The starting design was a helical minibinder lying against a tetratricopeptide repeat protein from Hyphomicrobiales.

Target sequence: MMMDIVADVLLMLSSFALRTQFLEKATFYSRVGVALYPEDVRLREIYAYALLVDGKIAEAKDALESITSNSRNVAFLRMKILLQLSPPSGERQNAIKIYLRKEYV

Starting binder sequence: MSEFDEYEELALKILEIWEKANDEQKEAIRKVVRGYTNIPFTDNPQGAEVLKALRKEAISEFESVIEKLES

Structure prediction before any mutation:
Amino acid sequence: MMMDIVADVLLMLSSFALRTQFLEKATFYSRVGVALYPEDVRLREIYAYALLVDGKIAEAKDALESITSNSRNVAFLRMKILLQLSPPSGERQNAIKIYLRKEYV
Amino acid sequence: MSEFDEYEELALKILEIWEKANDEQKEAIRKVVRGYTNIPFTDNPQGAEVLKALRKEAISEFESVIEKLES
């Protein structure tokens, strides 16, 4: 893929909006980003996060199912979704352990 | 006039000047933007305050690069 600033700008706008109480902007820019750049995993990650913050847990889970990467962000999202949907289980404990591993960079 | 509106306006202005920029200018823009794209996910309450500080820093850097390229 050639360098593309638009995906980076959409990711920035989504990321800064989401944790600073501008959820509607975060959802908008991440959804646009996924539509324009469906192969950019970072935009799928932030879109899933926006859905999770919005309380749309099933939609967040569905958005994550298409992501094949094992980034720390994906591990965080999988852990959060299982904490919301599941009683204590081996799967849930494993998701917590994966997120807490320090080998991510 | 929210705190996000100022940041949003400058970020979208970056897209406008990117379209007219030559390769050296595009690399300068990309380096500035890339400094703000790799933010790890966390529930830590202090994470929001760190992001607000980074947003203010981004505003300053975006203003600087825009001013340089439009002069």
């Amino acid at each position: 893929m050639m360098m593309d600033i638009v995906a980076d700008v959409l990711l920035m706008l989504s990321s800064f909006a989401l944790r600073t109480q501008f959820l509607e902007k975060a959802t908008f820019y991440s959804r646009v980003g996924v539509a324009l750049y469906p192969e950019d995993v970072r935009l799928r990650e932030i879109y899933a996060y926006a859905l999770l913050v919005d309380g749309k847990i099933a939609e967040a889970k569905d958005a994550l199912e298409s992501i094949t990467s094992n980034s720390r962000n994906v591990a965080f999202l999988r852990m959060k979704i299982l904490l919301q949907l599941s009683p204590p289980s081996g799967e849930r404990q494993n998701a917590i352990k994966i997120y807490l591993r320090k080998e991510y960079v | 006039m929210s705190e996000f509106d100022e940041y949003e306006e400058l970020a979208l202005k970056i897209l406008e000047i990117w379209e007219k920029a030559n390769d050296e200018q595009k690399e300068a823009i990309r380096k500035v933007v890339r400094g703000y794209t790799n933010i790890p996910f966390t529930d830590n309450p202090q994470g929001a305050e760190v992001l607000k500080a980074l947003r203010k820093e981004a505003i300053s850097e975006f203003e600087s690069v825009i001013e340089k390229l439009e002069s």

The binder's first two helices covered the target's N-terminal region. Binder F4 nestled among target L13, F16, A17, F22 and K25, while binder E8 paired with target K25 and Y29. Further along, binder F41 sat among target E45, I46, Y49, N73, F76 and L77. All structures and binding outcomes here were computed, not measured.

## Variant 1: positions 37 and 41

With T to K at position 37 and F to G at position 41, predicted binding was far worse than that of the starting design. Binder T37 had touched target D8, L11 and M12, and glycine left nothing to replace the ring at 41. The variant could not be placed reliably, so neither edit could be singled out.

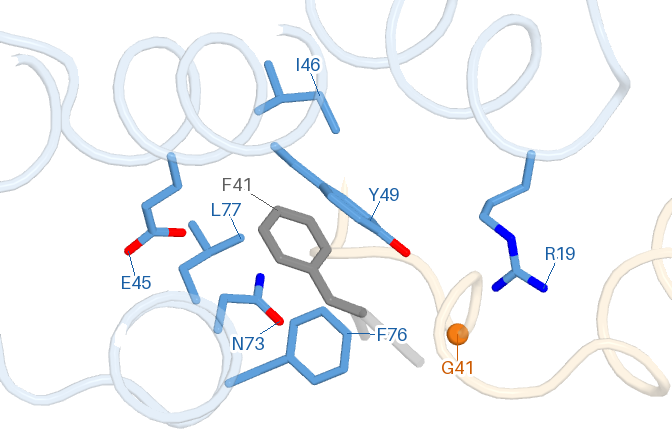
F to G at position 41, overlaid on the earlier pose near target I46, Y49 and F76, with the old side chain gray, the new orange and target residues blue. These views use one predicted model apiece and draw its polar contacts as dashes; the text counts only contacts that most of the models share.

## Variant 2: positions 4 and 48

The model estimated that F to L at position 4, with A to P at position 48, left binding about unchanged. The smaller leucine kept target F22 and K25 but lost L13, F16 and A17, apparently at little cost. Position 48 made no lasting contact either way. The starting design remained the running best.

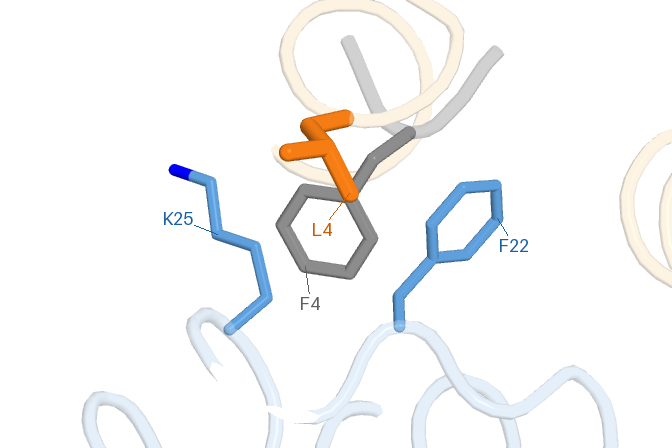
F to L at position 4, near target F22 and K25.

## Variant 3: positions 3 and 37

The predicted effect of E to K at position 3 and T to A at position 37 was stronger binding. Binder K3 newly reached target F22. Binder A37 gave up target D8, kept L11 and M12, and gained a backbone hydrogen bond to S15, perhaps because a smaller side chain let the helix settle closer. Both edits were carried forward in the new running best.

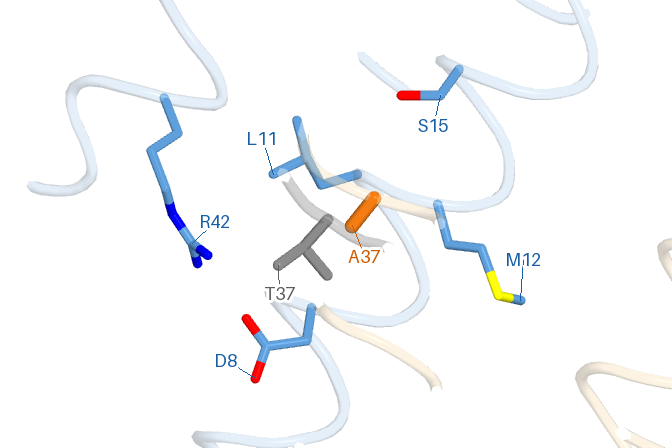
T to A at position 37, near target L11, M12 and S15.

## Variant 4: positions 2 and 11

With S to A at position 2 and A to G at position 11, binding was expected to stay level with the running best. Binder S2 had only grazed target K25. Glycine at 11 lost target L13 and brushed V9, suggesting that the alanine's methyl group was dispensable. Neither edit was kept.

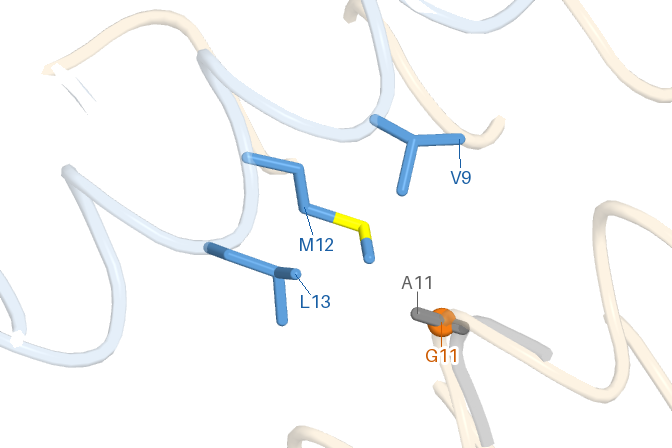
A to G at position 11, near target V9 and L13.

## Variant 5: positions 41 and 51

F to I at position 41, with L to Q at position 51, was predicted to be unfavorable for binding. Isoleucine kept target N73 and F76 but lost E45, I46, Y49 and L77; its short, branched shape probably could not fill the ring's space. Binder Q51 also lost target T20.

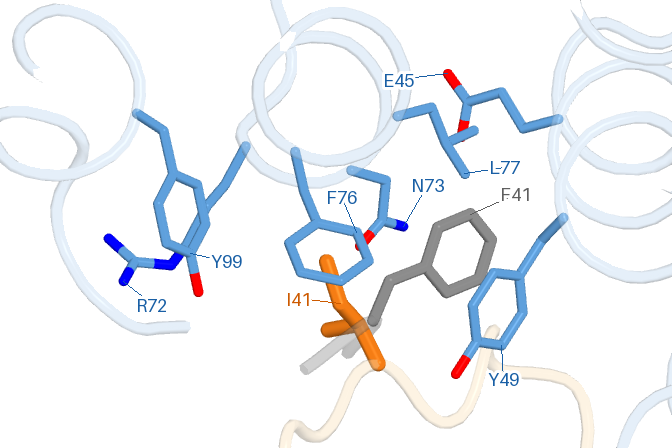
F to I at position 41, near target Y49, N73 and F76.

## Variant 6: positions 19 and 37

With E to V at position 19 and A to W at position 37, modelled binding dropped. Position 19 stayed clear of the interface. Binder W37 reached target R42 but lost M12 and the bond to S15, suggesting that it was too bulky for this spot.

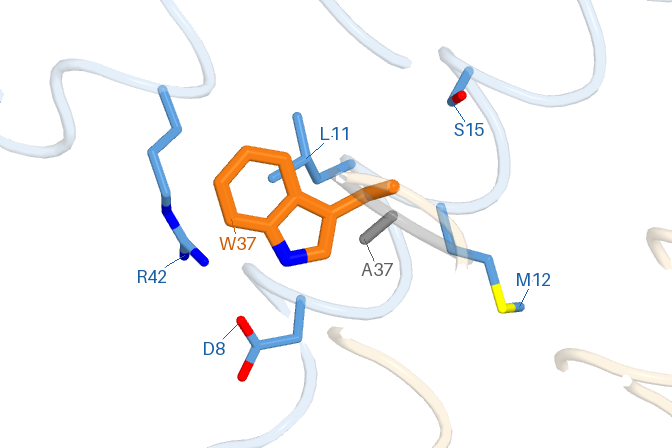
A to W at position 37, near target M12, S15 and R42.

## Variant 7: positions 8 and 41

After E to F at position 8 and F to W at position 41, predicted binding was far worse than that of the running best. Binder F8 touched target L13 and Y29 but could form neither glutamate's salt bridge to K25 nor its hydrogen bond to Y29. Binder W41 kept the old ring's neighbors but lost the backbone bond to target N73. Either edit could have been costly.

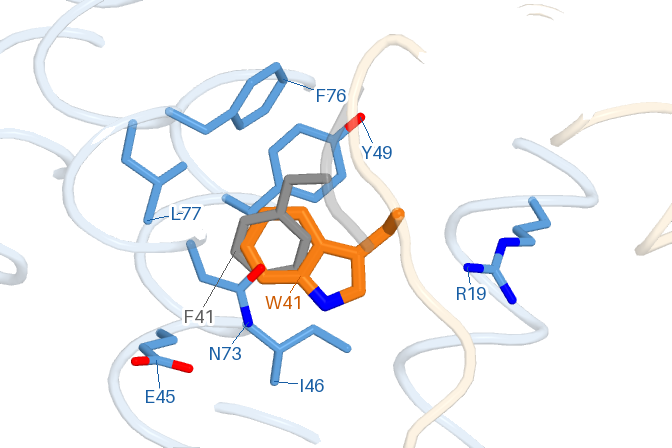
F to W at position 41, among target I46, Y49, N73 and F76.

## Variant 8: positions 8 and 46

The model estimated that E to V at position 8, with Q to E at position 46, diminished binding. Binder V8 only skimmed target L13 and Y29, while position 46 lost faint contacts with target R19 and Q21. Losing the polar bonds of binder E8 again seemed the likelier cause.

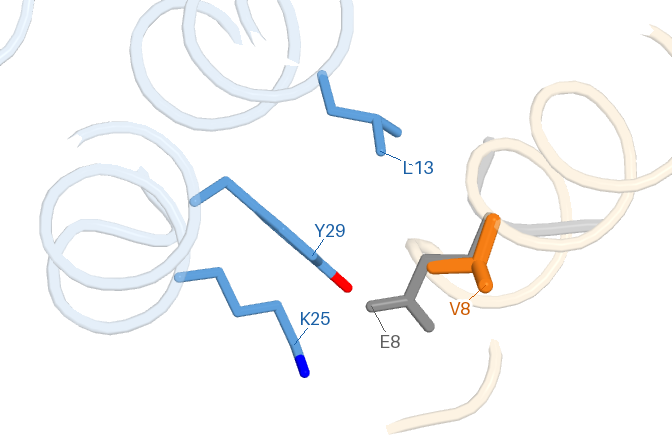
E to V at position 8, near target K25 and Y29.

## Variant 9: positions 3 and 7

K to I at position 3 and Y to L at position 7 made predicted binding neither stronger nor weaker. Binder I3 lost target F22, and binder L7 kept target F16 but lost T20. Those edge contacts may have mattered little, or new contacts elsewhere compensated. The running best stood.

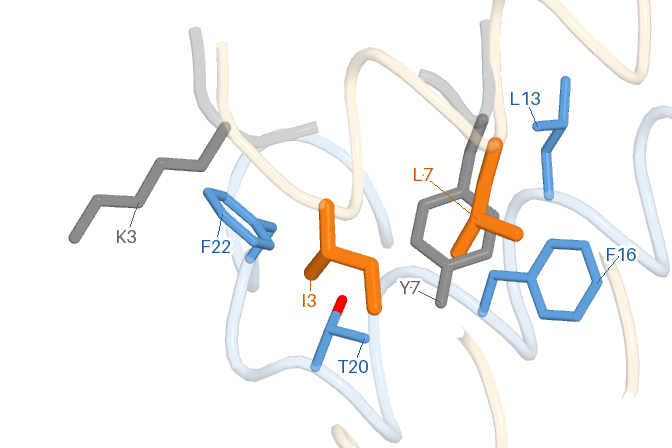
Y to L at position 7 and K to I at position 3, near target F16, T20 and F22.

## Variant 10: positions 40 and 55

With P to A at position 40 and R to L at position 55, binding was expected to increase relative to the running best. Binder P40 had only grazed target N73, whereas alanine tucked against S15, L18 and Y49. Binder R55 had skimmed target T20, whereas leucine met the nonpolar M12 and F16. Both plausibly improved packing, and both were carried forward in the new running best.

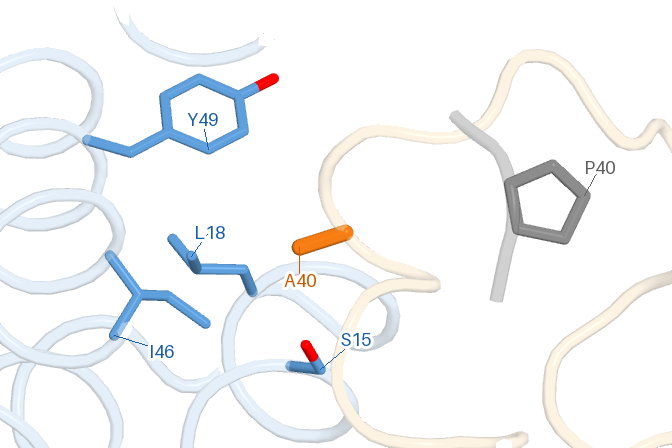
P to A at position 40, near target S15, L18 and Y49.

## Variant 11: positions 7 and 41

Y to L at position 7, with F to Y at position 41, was predicted to be unfavorable for binding. Binder Y41 hydrogen-bonded to target E45 and shifted toward L11 and R42, leaving Y49, F76 and L77. Binder L7 traded target T20 for M12. Since that leucine had been tolerated in variant 9, suspicion fell on the tyrosine.

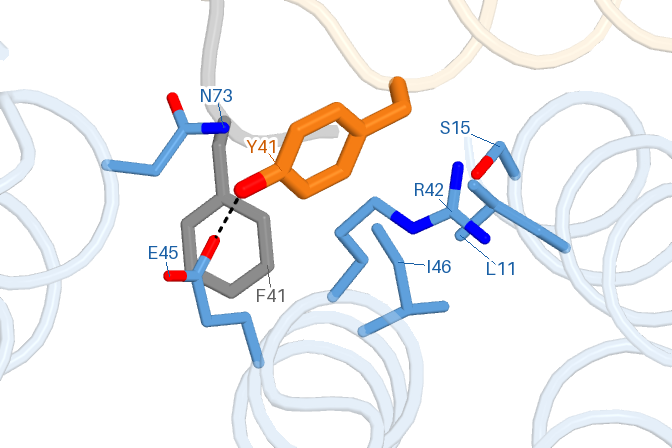
F to Y at position 41, near target L11, R42 and E45.

## Variant 12: positions 4 and 39

With F to M at position 4 and I to K at position 39, modelled binding dropped sharply. Methionine kept most of the old ring's neighbors. Binder I39 had rested on target S15 and F16, with a backbone bond to R19, and lysine lost all of this. A charge probably suited that snug site poorly.

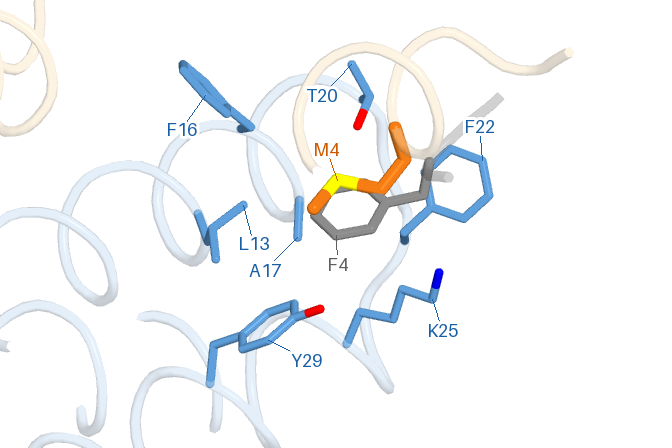
F to M at position 4, near target L13, F16 and F22.

## Variant 13: positions 45 and 46

After P to A at position 45 and Q to H at position 46, predicted binding was far worse than that of the running best. Binder A45 gained target Y49 and F76, and binder H46 exchanged a backbone bond to target R19 for contacts around R72, N73 and Y99. However, binder residues 37 to 39 lost their hold on target S15 and N73, suggesting that the rearranged loop disturbed the preceding helix.

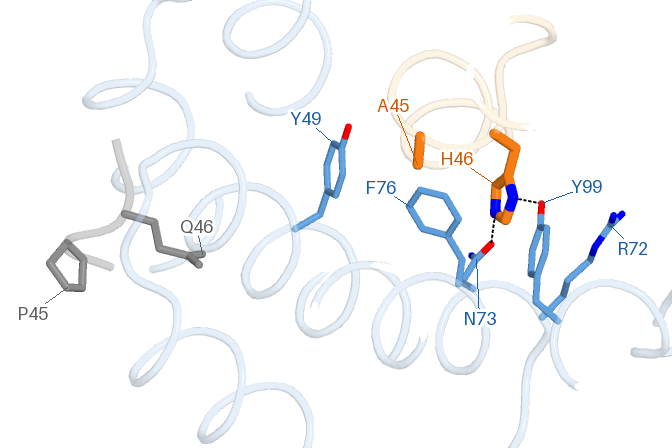
Q to H at position 46 and P to A at position 45, near target Y49, F76 and Y99.

## Variant 14: positions 34 and 41

The model estimated that R to K at position 34, with F to Y at position 41, greatly diminished binding. Binder K34 still touched target D8 but lost arginine's salt bridge. Binder Y41 again bonded to target E45 and left Y49, F76 and L77, as though its hydroxyl drew the ring away.

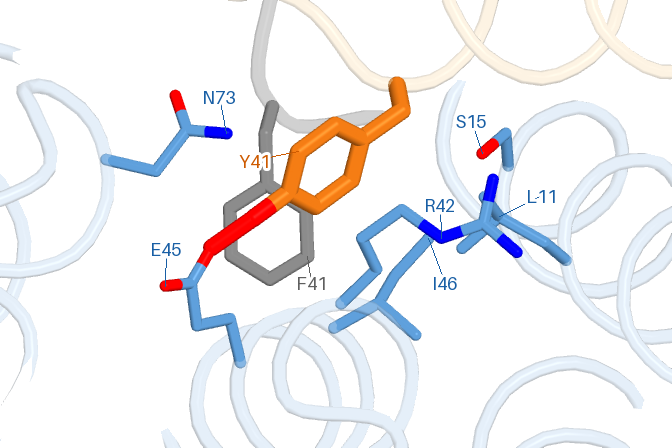
F to Y at position 41, near target R42, E45 and I46.

## Variant 15: positions 41 and 44

The predicted effect of F to Y at position 41 and N to Q at position 44 was much weaker binding. Binder Y41 bonded to target E45 and N73 but once more lost F76 and L77. Binder Q44 lost the backbone bond to target R19. Polar bonds at 41 apparently did not replace nonpolar packing, although tyrosine was never tried alone.

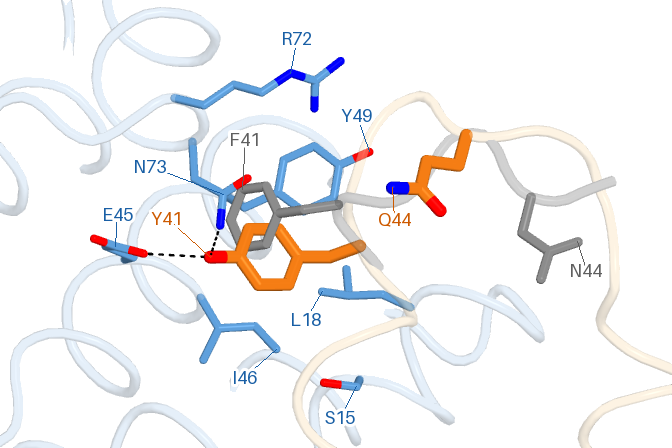
F to Y at position 41 and N to Q at position 44, near target E45, Y49 and N73.

## Variant 16: positions 18 and 59

With W to Y at position 18 and I to V at position 59, binding was expected to fall far below the running best. Binder Y18 kept target I5 but lost D4, position 59 stayed off the interface, and distant backbone bonds to target R19 and R72 disappeared. The local changes hardly explained so large a drop.

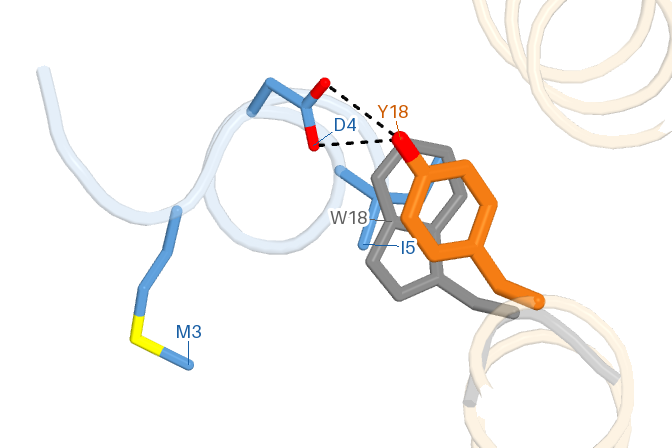
W to Y at position 18, near target D4 and I5.

## Variant 17: positions 40 and 46

A to Y at position 40, with Q to N at position 46, was predicted to be very unfavorable for binding. Binder Y40 touched target R72 instead of S15, L18 and Y49, probably being too large for alanine's niche. Binder N46 also lost the bond to target R19.

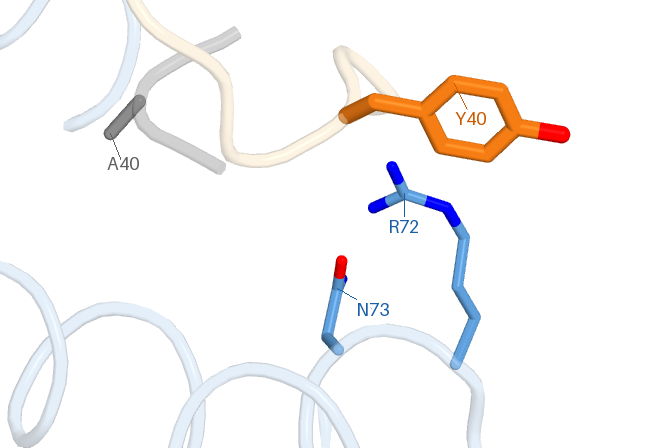
A to Y at position 40, near target R72 and N73.

## Variant 18: positions 8 and 34

With E to Y at position 8 and R to D at position 34, modelled binding dropped steeply. Binder Y8 touched target L13 but lost K25 and Y29. Binder D34 gained a salt bridge to target R42 but faced the like-charged D8, formerly arginine's partner. Both disrupted pairings may have contributed.

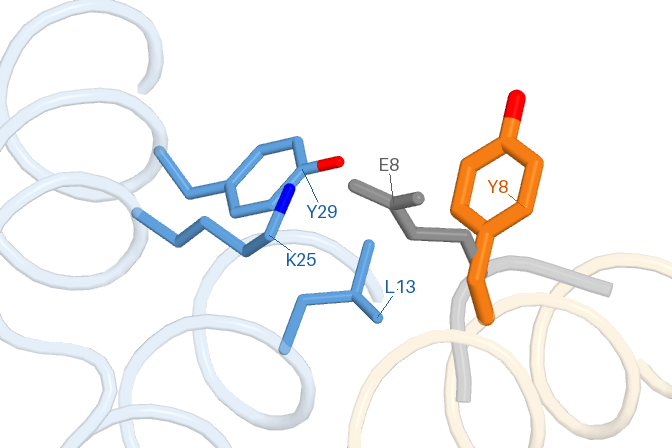
E to Y at position 8, near target L13, K25 and Y29.

## The final design

The overall best was variant 10, carrying K3, A37, A40 and L55. It had a confidently modelled interface and was predicted to bind far better than the start.

Final binder sequence: MSKFDEYEELALKILEIWEKANDEQKEAIRKVVRGYANIAFTDNPQGAEVLKALLKEAISEFESVIEKLES

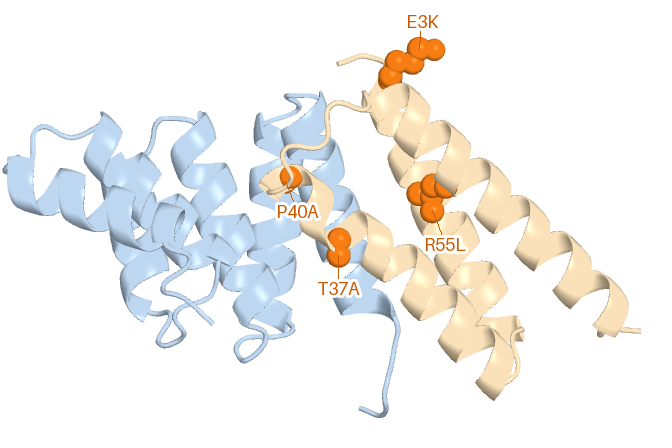
The final complex, with the target pale blue, the binder pale orange and the changed side chains as orange spheres.

Although edits always came in pairs, the predictions favored a consistent pattern, centered on the end of the binder's second helix. They favored phenylalanine at binder position 41 against target I46, Y49, F76 and L77, small residues at 37 and 40 beside target S15, and nonpolar side chains at 39 and 55 against target F16. They also favored binder E8 facing target K25 and Y29, R34 facing target D8, W18 against target I5, and the original loop at 44 to 46 beside target R19.

Binder positions 3, 4, 7 and 11 appeared more forgiving. The predictions argued against bulk at 37 or 40, lysine at 39, removing the charge at 8, and replacing the phenylalanine at 41, even with another aromatic residue.